# A helical minibinder against MraZ, edit by edit

The surface this binder covers is a stretch of helices, bordered by loops and a few strands, where oily side chains lie among charged ones. It belongs to the transcriptional regulator MraZ from Rhodospirillaceae. The binder has 65 residues and three helices.

Target sequence: MGLFLSTFTNKVDSKGRVSVPATFRAALKQQDFQGVILFRSYTDPCIEGCGMDYLERLSEGLESLPTFSSDLDEFTQLVFASSVQVPYDQTGRIVLPRDLMEHAGITDQAAFVGKARTFQIWEPAAQKRKMEQLLDRARQAPPKGPVLPPRGGRAGEAGS

Starting binder sequence: SPPSWYYSDLFRLFLAFLQNRQRRRGRRSRADVDAALTFVDSLEAAGLDRREARRQRRRVRRELS

Predicted structure:
């Protein structure tokens, strides 16, 4: 499984057709399915994207777990029942599902954002605002770094 | 068996699902925290790295409670 790197912005035509970046398609060459798996993001106004092999491995991980709550059942249904297989056409374009375009606010441009093992598809201005928001938060109140394990001496905020 | 990072990604998606539900309902729930911690325990038993499991438990308590 290859990696999804960089950000590419492509036009979306009136039918919702958009080119998948060539390097993203190259990252997917190991799978048998010629296309992408798309589902709505629950944290951001964007579309989540991945390969079929990634989704299959998530399924294997879930199958190895006991079913112990209705939350896990509902989550499993959302991951698999709402995911859409979207094939490439001959030129490497996909047709974005209308409900996903509406969720992401995509009309005539889409930004493909690599996230290593997965990618996202954004409306370009929304992606820019998200990035500016993240940079602003980091500047004003930087996130806490990893907590080092205590060594048994008098470490500052080391917990037990 | 899947590498440990697949379990981390799976948990990230589950956490996102719970956070979205809290936002839609407009309230926090102890049951969400409990479900997430139980899921981390199950993932650790299945192969999630112990350090990563501890990190995710801290994240759950910080972000869902």
């Amino acid at each position: 499984m290859g990696l999804f790197l960089s950000t590419f912005t492509n036009k979306v035509d009136s039918k919702g057709r958009v080119s998948v970046p060539a390097t993203f398609r190259a990252a997917l060459k190991q799978q048998d399915f010629q296309g992408v798996i798309l589902f709505r993001s629950y944290t951001d106004p964007c579309i989540e994207g991945c390969g079929m092999d990634y989704l299959e491995r998530l399924s294997e991980g879930l199958e190895s777990l006991p079913t112990f709550s209705s939350d896990l059942d509902e989550f499993t249904q959302l991951v698999f029942a709402s995911s859409v297989q979207v094939p490439y056409d001959q030129t490497g374009r996909i047709v974005l599902p209308r409900d996903l375009m509406e969720h992401a606010g995509i009309t005539d441009q889409a930004a493909f954002v690599g996230k290593a093992r997965t990618f996202q598809i954004w409306e370009p201005a929304a992606q820019k605002r998200k990035m500016e928001q993240l940079l602003d938060r980091a500047r004003q109140a930087p996130p806490k770094g990893p907590v080092l394990p205590p060594r048994g001496g008098r470490a500052g905020e080391a917990g037990s | 068996s899947p590498p440990s990072w697949y379990y981390s990604d799976l948990f990230r998606l589950f956490l996102a699902f719970l956070q979205n539900r809290q936002r839609r309902r407009g309230r926090r729930s102890r049951a969400d925290v409990d479900a997430a911690l139980t899921f981390v325990d199950s993932l650790e038993a299945a192969g999630l790295d112990r350090r990563e499991a501890r990190r995710q438990r801290r994240r759950v308590r910080r972000e869902l409670s």

Every structure and binding change here is a model's prediction, not a measurement. Each variant is built on and compared with the best design so far, called the parent sequence. Edits always refer to binder residues.

## The rim around target Y42 and T67

We begin with N20D; relative to the parent sequence, predicted binding is essentially unchanged. The edit puts a negative charge on helix 1. The model cannot place either binder on the target reliably, so there are no contacts to compare, and the starting sequence stays.

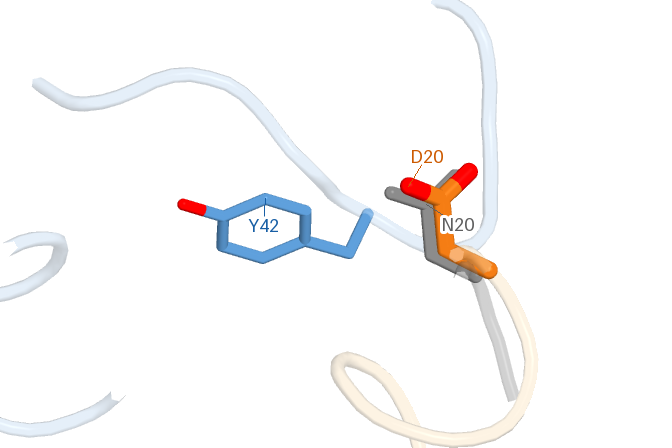
N20D near target Y42, with the old side chain in gray, the new one in orange and target residues in blue. Throughout, dashed lines are the polar contacts of just the one model drawn; the text counts only contacts that most of the models share.

For the binder carrying L18Q and R23V, predicted association is disfavored relative to the parent sequence. On helix 1, an oily residue turns polar and a charged one turns oily. The binding mode remains uncertain, so contacts offer no explanation. Both edits are dropped.

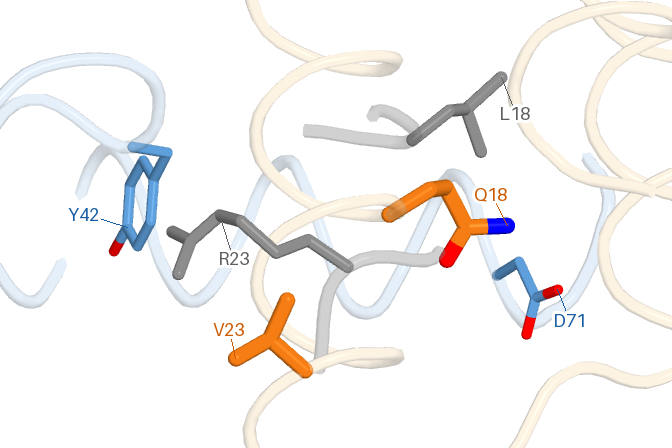
L18Q and R23V, shown with target Y42 and D71.

Taken together, A16G, N20D and S42Q compute as positive for binding, and a defined complex emerges. On binder helix 1, G16 grazes target Y42 and T43, while D20 rests against that same tyrosine. On helix 2, Q42 hydrogen-bonds to target T67, including its backbone. Glutamine reaches farther than serine and glycine leaves room for a close approach, so either could matter. N20D did little alone, but the credit cannot be divided. This variant becomes the parent sequence.

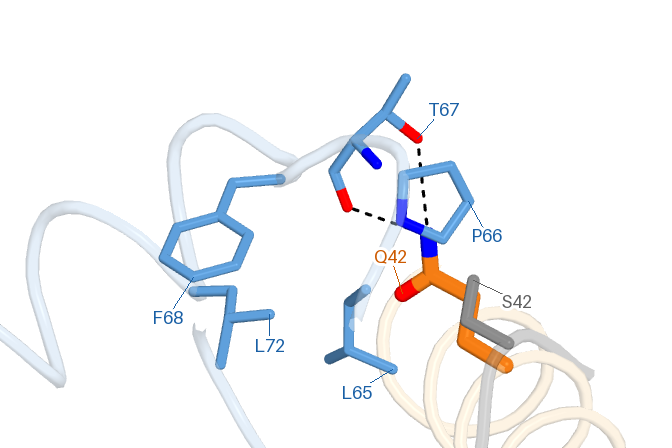
S42Q beside target L65, P66, T67, F68 and L72.

## The central helices and their margins

In terms of binding, F14I, F39L and Q42S presumably make the binder inferior to the parent sequence. Beforehand, binder F14 on helix 1 lies against target D71, L72 and F75, and binder F39 on helix 2 meets target L62, L65 and L72. The variant shrinks both and removes the glutamine that bonds to target T67. Its placement becomes uncertain, perhaps because the smaller side chains leave gaps, and it is discarded.

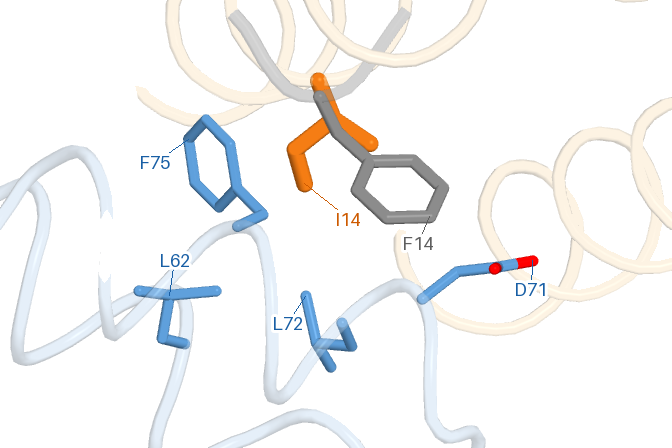
F14I among target L62, D71, L72 and F75.

Consider D9E next. It makes little difference to predicted binding. On helix 1, the aspartate only brushes target Y54, whereas the longer glutamate leans on it and forms a hydrogen bond. Binder R12 also loses its proximity to the like-charged target K115. These changes look favorable but bring no clear gain, so D9 stays.

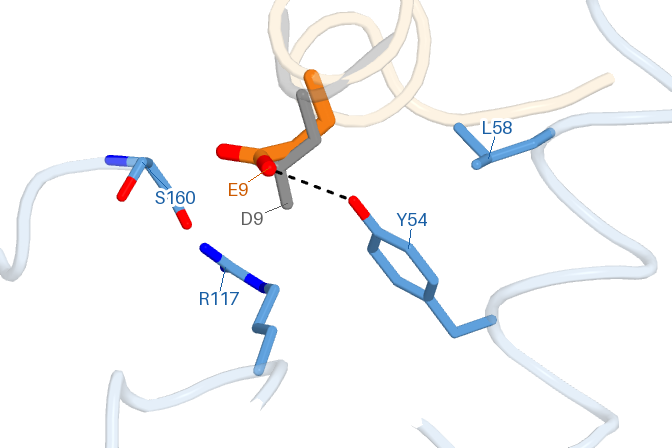
D9E with target Y54, L58, R117 and S160.

With S65G, the binder appears in the model to hold the target just as tightly. This last residue of the binder has no lasting contact as either serine or glycine. A new contact between binder F17 and target D71 makes no evident difference, and the edit is not kept.

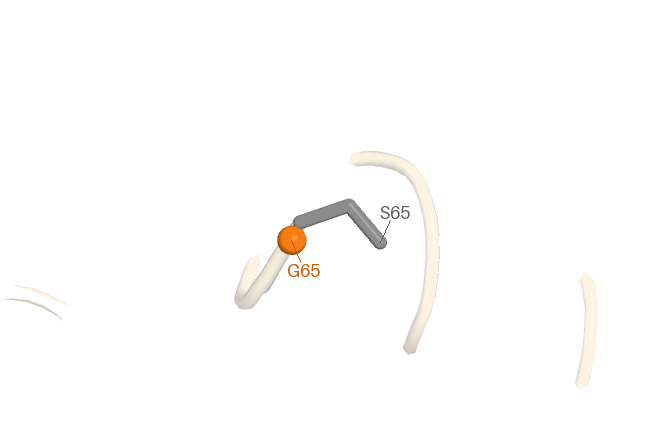
S65G, with no target residue close enough to draw.

Next come Y6R and F39N; relative to the parent sequence, predicted binding deteriorates sharply. Binder Y6 on helix 1 had rested on target Y54 and R57, hydrogen-bonding to the latter, while binder F39 covered the target's leucines. The variant has no dependable binding mode. An arginine could be repelled by target R57, and asparagine is a poor partner for leucines, so either edit may be responsible. Neither is kept.

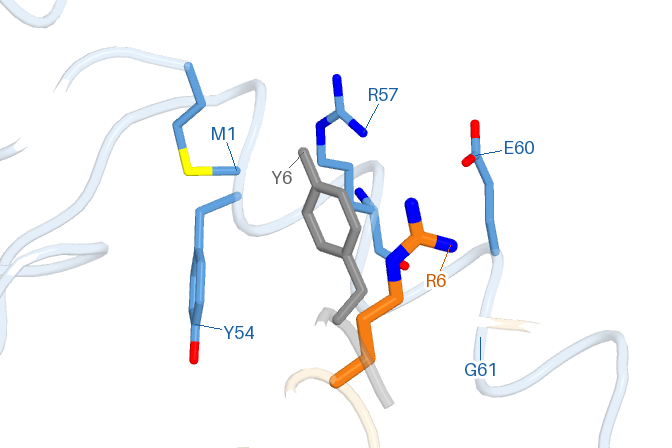
Y6R near target M1, Y54, R57, E60 and G61.

For the binder carrying R21E, R23M and F39W, modelled association is weaker than for the parent sequence. On binder helix 1, R21 had formed salt bridges with target D71 and E74, and R23 had bonded to the backbone of target Y42. Glutamate would face like charges, methionine cannot donate that bond, and tryptophan may crowd the target's leucines. These remain guesses, since the model no longer settles on a complex. The variant is dropped.

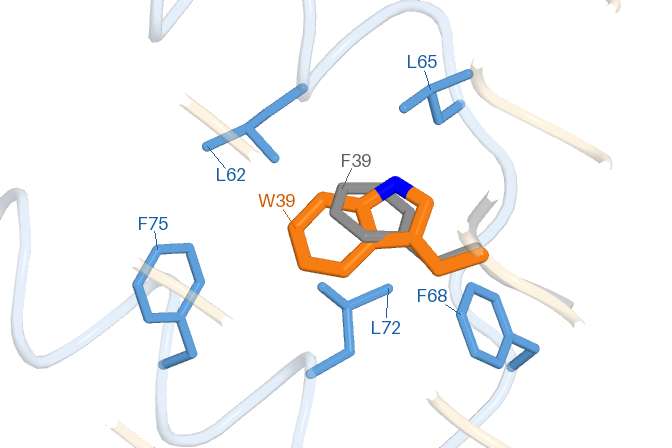
F39W beside target L62, L65, F68, L72 and F75.

The computed outcome for R25A is flat. Neither the arginine nor the alanine at this helix 1 position keeps up any contact with the target, which probably explains why the charge is dispensable. The parent sequence stands.

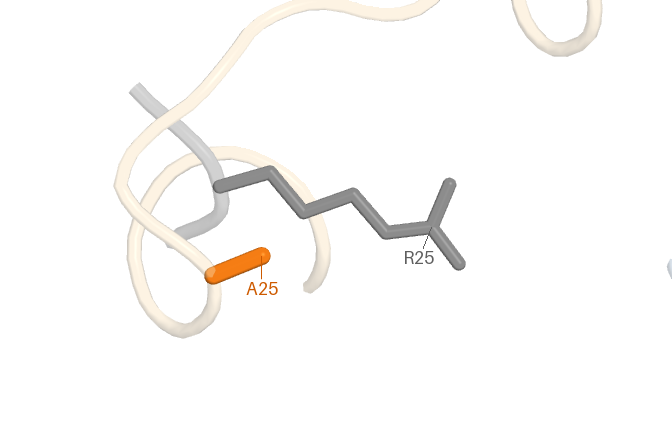
R25A, with no target residue near enough to be shown.

L13M, D20N and Q22R, all on helix 1, are expected to leave the binder on par with the parent sequence. Methionine keeps the leucine's contacts with target F39 and F75 and also reaches L58, as suits a flexible, oily side chain. Binder N20 touches target Y42 more lightly than D20 did, and position 22 stays out of contact. Binder R23 loses its backbone hydrogen bond. Small gains and losses may cancel, and none of the edits is kept.

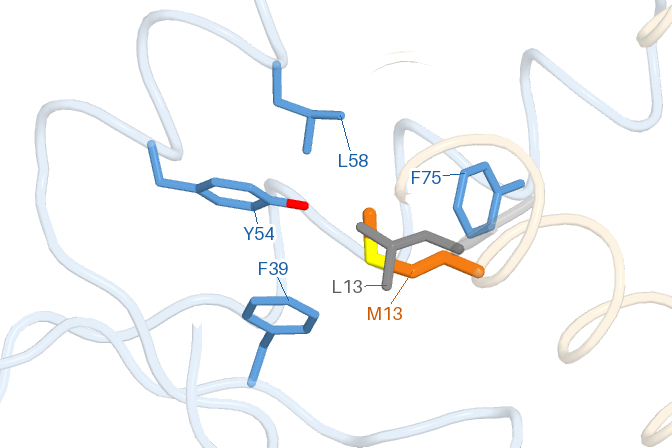
L13M among target F39, Y54, L58 and F75.

## Around target D71

Now consider L15H with D32S. The pair helps predicted binding. Position 15 on helix 1 makes no persistent target contact before or after. On helix 2, however, binder D32 sat close to target D71, acid against acid, and S32 now hydrogen-bonds to it. Binder F17 also gains contact with target Y42. Replacing repulsion with a hydrogen bond is the likelier cause, though neither edit is tested alone. Both enter the parent sequence.

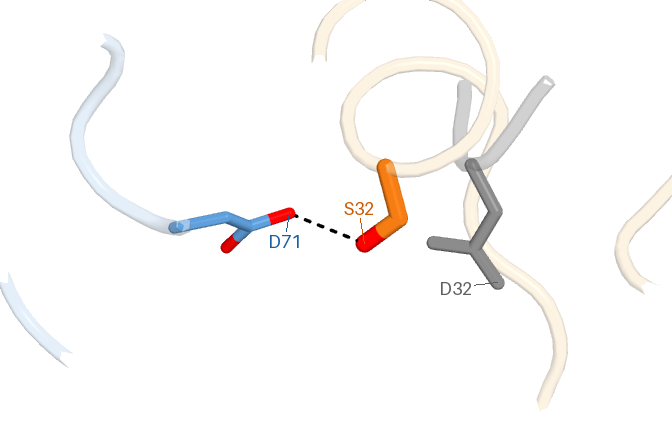
D32S next to target D71.

With R21L, the binder is predicted to hold the target less tightly. The arginine's salt bridges to target D71 and E74 give way to a glancing leucine contact with D71. Farther off, binder Y6 shifts from target Y54 toward L58 and G61 and loses its bond to R57, while binder Q42 loses a bond to target T67. This single edit suggests that the acidic patch wants a positive partner, and R21 stays.

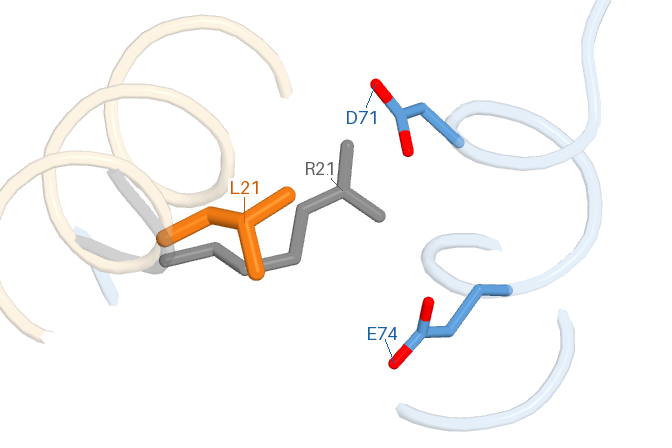
R21L facing target D71 and E74.

For R51Q, predicted binding holds about level with the parent sequence. The position lies on helix 3, and neither residue engages the target steadily, so losing the charge seems to cost little. The edit is not carried forward.

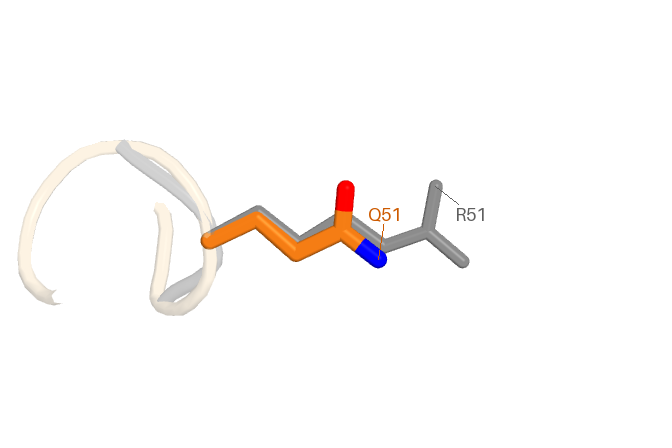
R51Q, with the old binder laid onto the new pose and no target residue close enough to draw.

For the binder carrying F14Y, predicted association is strongly disfavored. Tyrosine meets the same target residues as phenylalanine: D71, L72 and F75. Binder L43 gains contact with target L65 and binder Q42 loses a bond to T67, but these shifts hardly explain so large a drop. One possibility is that the added hydroxyl is buried without room or a bonding partner. F14 is retained.

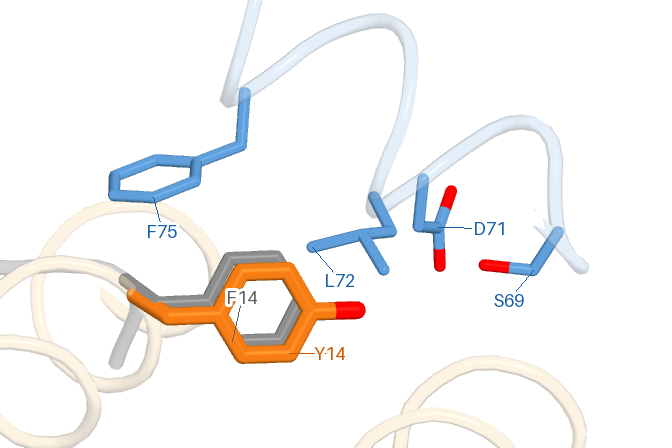
F14Y with target S69, D71, L72 and F75.

## Along helix 1, toward target Y54 and R57

Computed on the present parent sequence, D9E comes out negative for binding. Here binder D9 already hydrogen-bonds to target Y54, and glutamate only skims that residue. Binder Y6 and Q42 also lose bonds, to target R57 and T67 respectively. The same edit was neutral earlier, when D9 lacked its bond, so the useful length seems to depend on exactly how the helix sits. D9 stays.

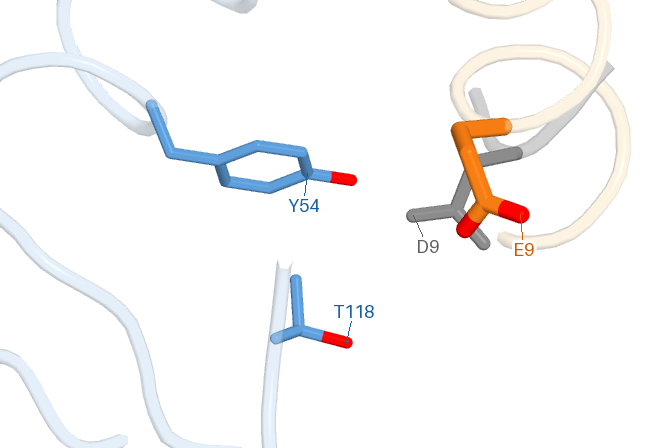
D9E beside target Y54 and T118.

D9P, F14Y and R51F presumably make the binder far inferior to the parent sequence, and the model cannot dock it with confidence. Proline cannot reproduce the bond from binder D9 to target Y54 and may distort helix 1. Position 51 had no stable contact to lose. F14Y was already very costly alone, so the other edits' effects cannot be judged. All are rejected.

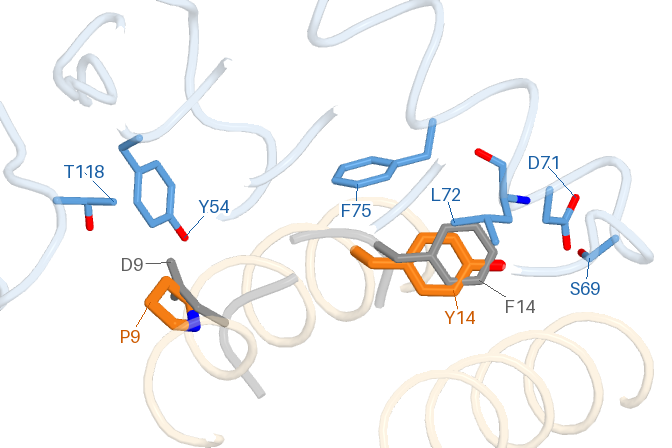
F14Y and D9P with target Y54, S69, D71, L72, F75 and T118.

We turn to D9M and L10K. Together they hurt predicted binding severely, leaving no trustworthy complex. Methionine gives up the aspartate's hydrogen bond to target Y54. Binder L10 had nestled against target L58, L62 and F75, where a lysine would probably have to bury its charge. Either change could contribute, and neither is kept.

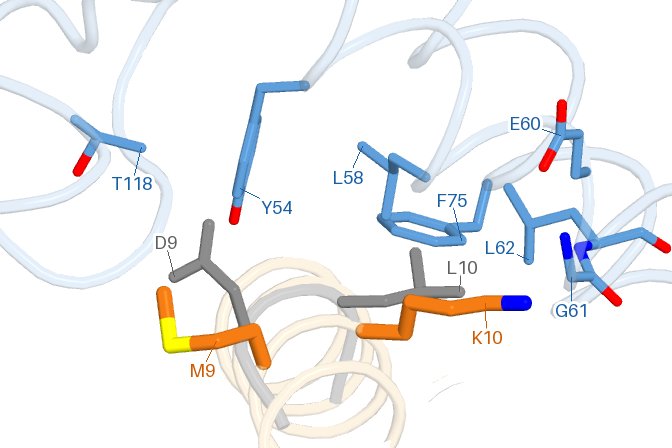
L10K and D9M near target Y54, L58, L62 and F75.

With R12H, F14P and S32Q, the binder is predicted to bind much less tightly. In the parent sequence, binder R12 forms a salt bridge with target E48, F14 supplies its ring to the core, and S32 bonds to target D71. The variant's placement is unresolved. Proline is a natural suspect, since it removes the ring and interrupts the helix's backbone hydrogen bonding, but it is not isolated. The variant is discarded.

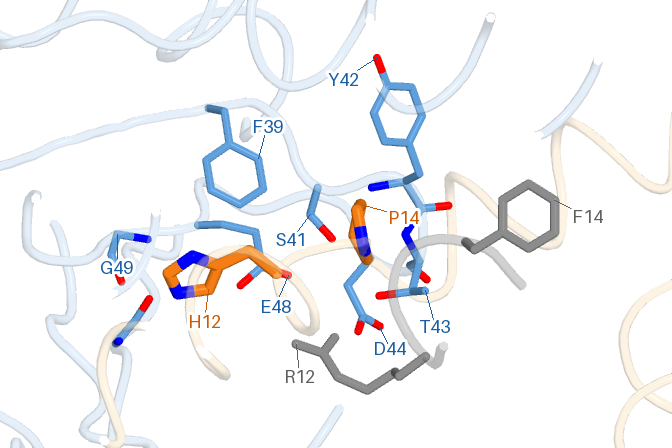
F14P and R12H, with the variant laid onto the earlier design's pose, near target F39, Y42, T43 and E48.

Next is Y6V; relative to the parent sequence, predicted binding improves greatly. Tyrosine lay against target Y54 and R57 and hydrogen-bonded to R57, whereas valine sits against R57 and L58. Its neighbors gain contacts: binder P2 meets target E60, W5 meets R57, and D9 forms a salt bridge with R117. The smaller side chain plausibly lets this end of the helix settle closer, outweighing the lost hydrogen bond and the loss of binder R12's salt bridge with target E48. The edit is kept.

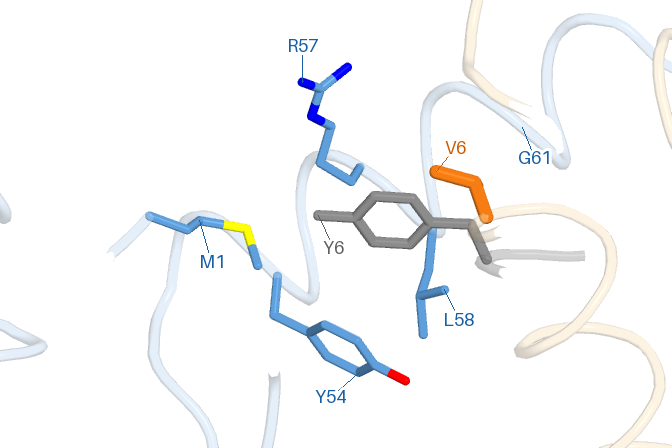
Y6V among target M1, Y54, R57, L58 and G61.

## The whole interface

The Y6V variant is the best design overall. It carries Y6V, L15H, A16G, N20D, D32S and S42Q, has a confidently modelled interface, and is predicted to bind far better than the start.

Final binder sequence: SPPSWVYSDLFRLFHGFLQDRQRRRGRRSRASVDAALTFVDQLEAAGLDRREARRQRRRVRRELS

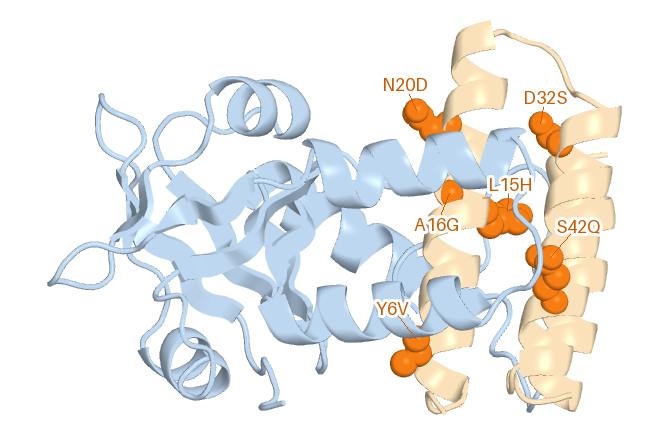
The final complex, with the target in pale blue, the binder in pale orange and side chains that differ from the start as orange spheres.

The predictions favor a nonpolar core, with binder L10, L13, F14 and F17 on helix 1 and F39 and L43 on helix 2 covering target F39, L58, L62, L65, L72, F75 and L78. Phenylalanine at binder position 14 has the most direct support, as even an added hydroxyl is costly. At position 6, compact valine is preferred to tyrosine, alongside binder W5 lying against target M1, Y54, R57 and R117.

Around that core, the predictions favor matched polar partners. Target D71 and E74 suit arginine at binder position 21 and a small hydrogen-bonding residue at 32. Aspartate at binder position 9 serves target Y54 and R117, and glutamine at 42 reaches target T67. Binder D20 pairs with target R40 in the final model, though its own contribution is unproven. The tested single edits at binder positions 25, 51 and 65 matter little.

The changes to avoid, judging partly from combined edits, are acids facing target D71 and E74, polar or charged groups in the core, resizing binder F39, and prolines within helix 1.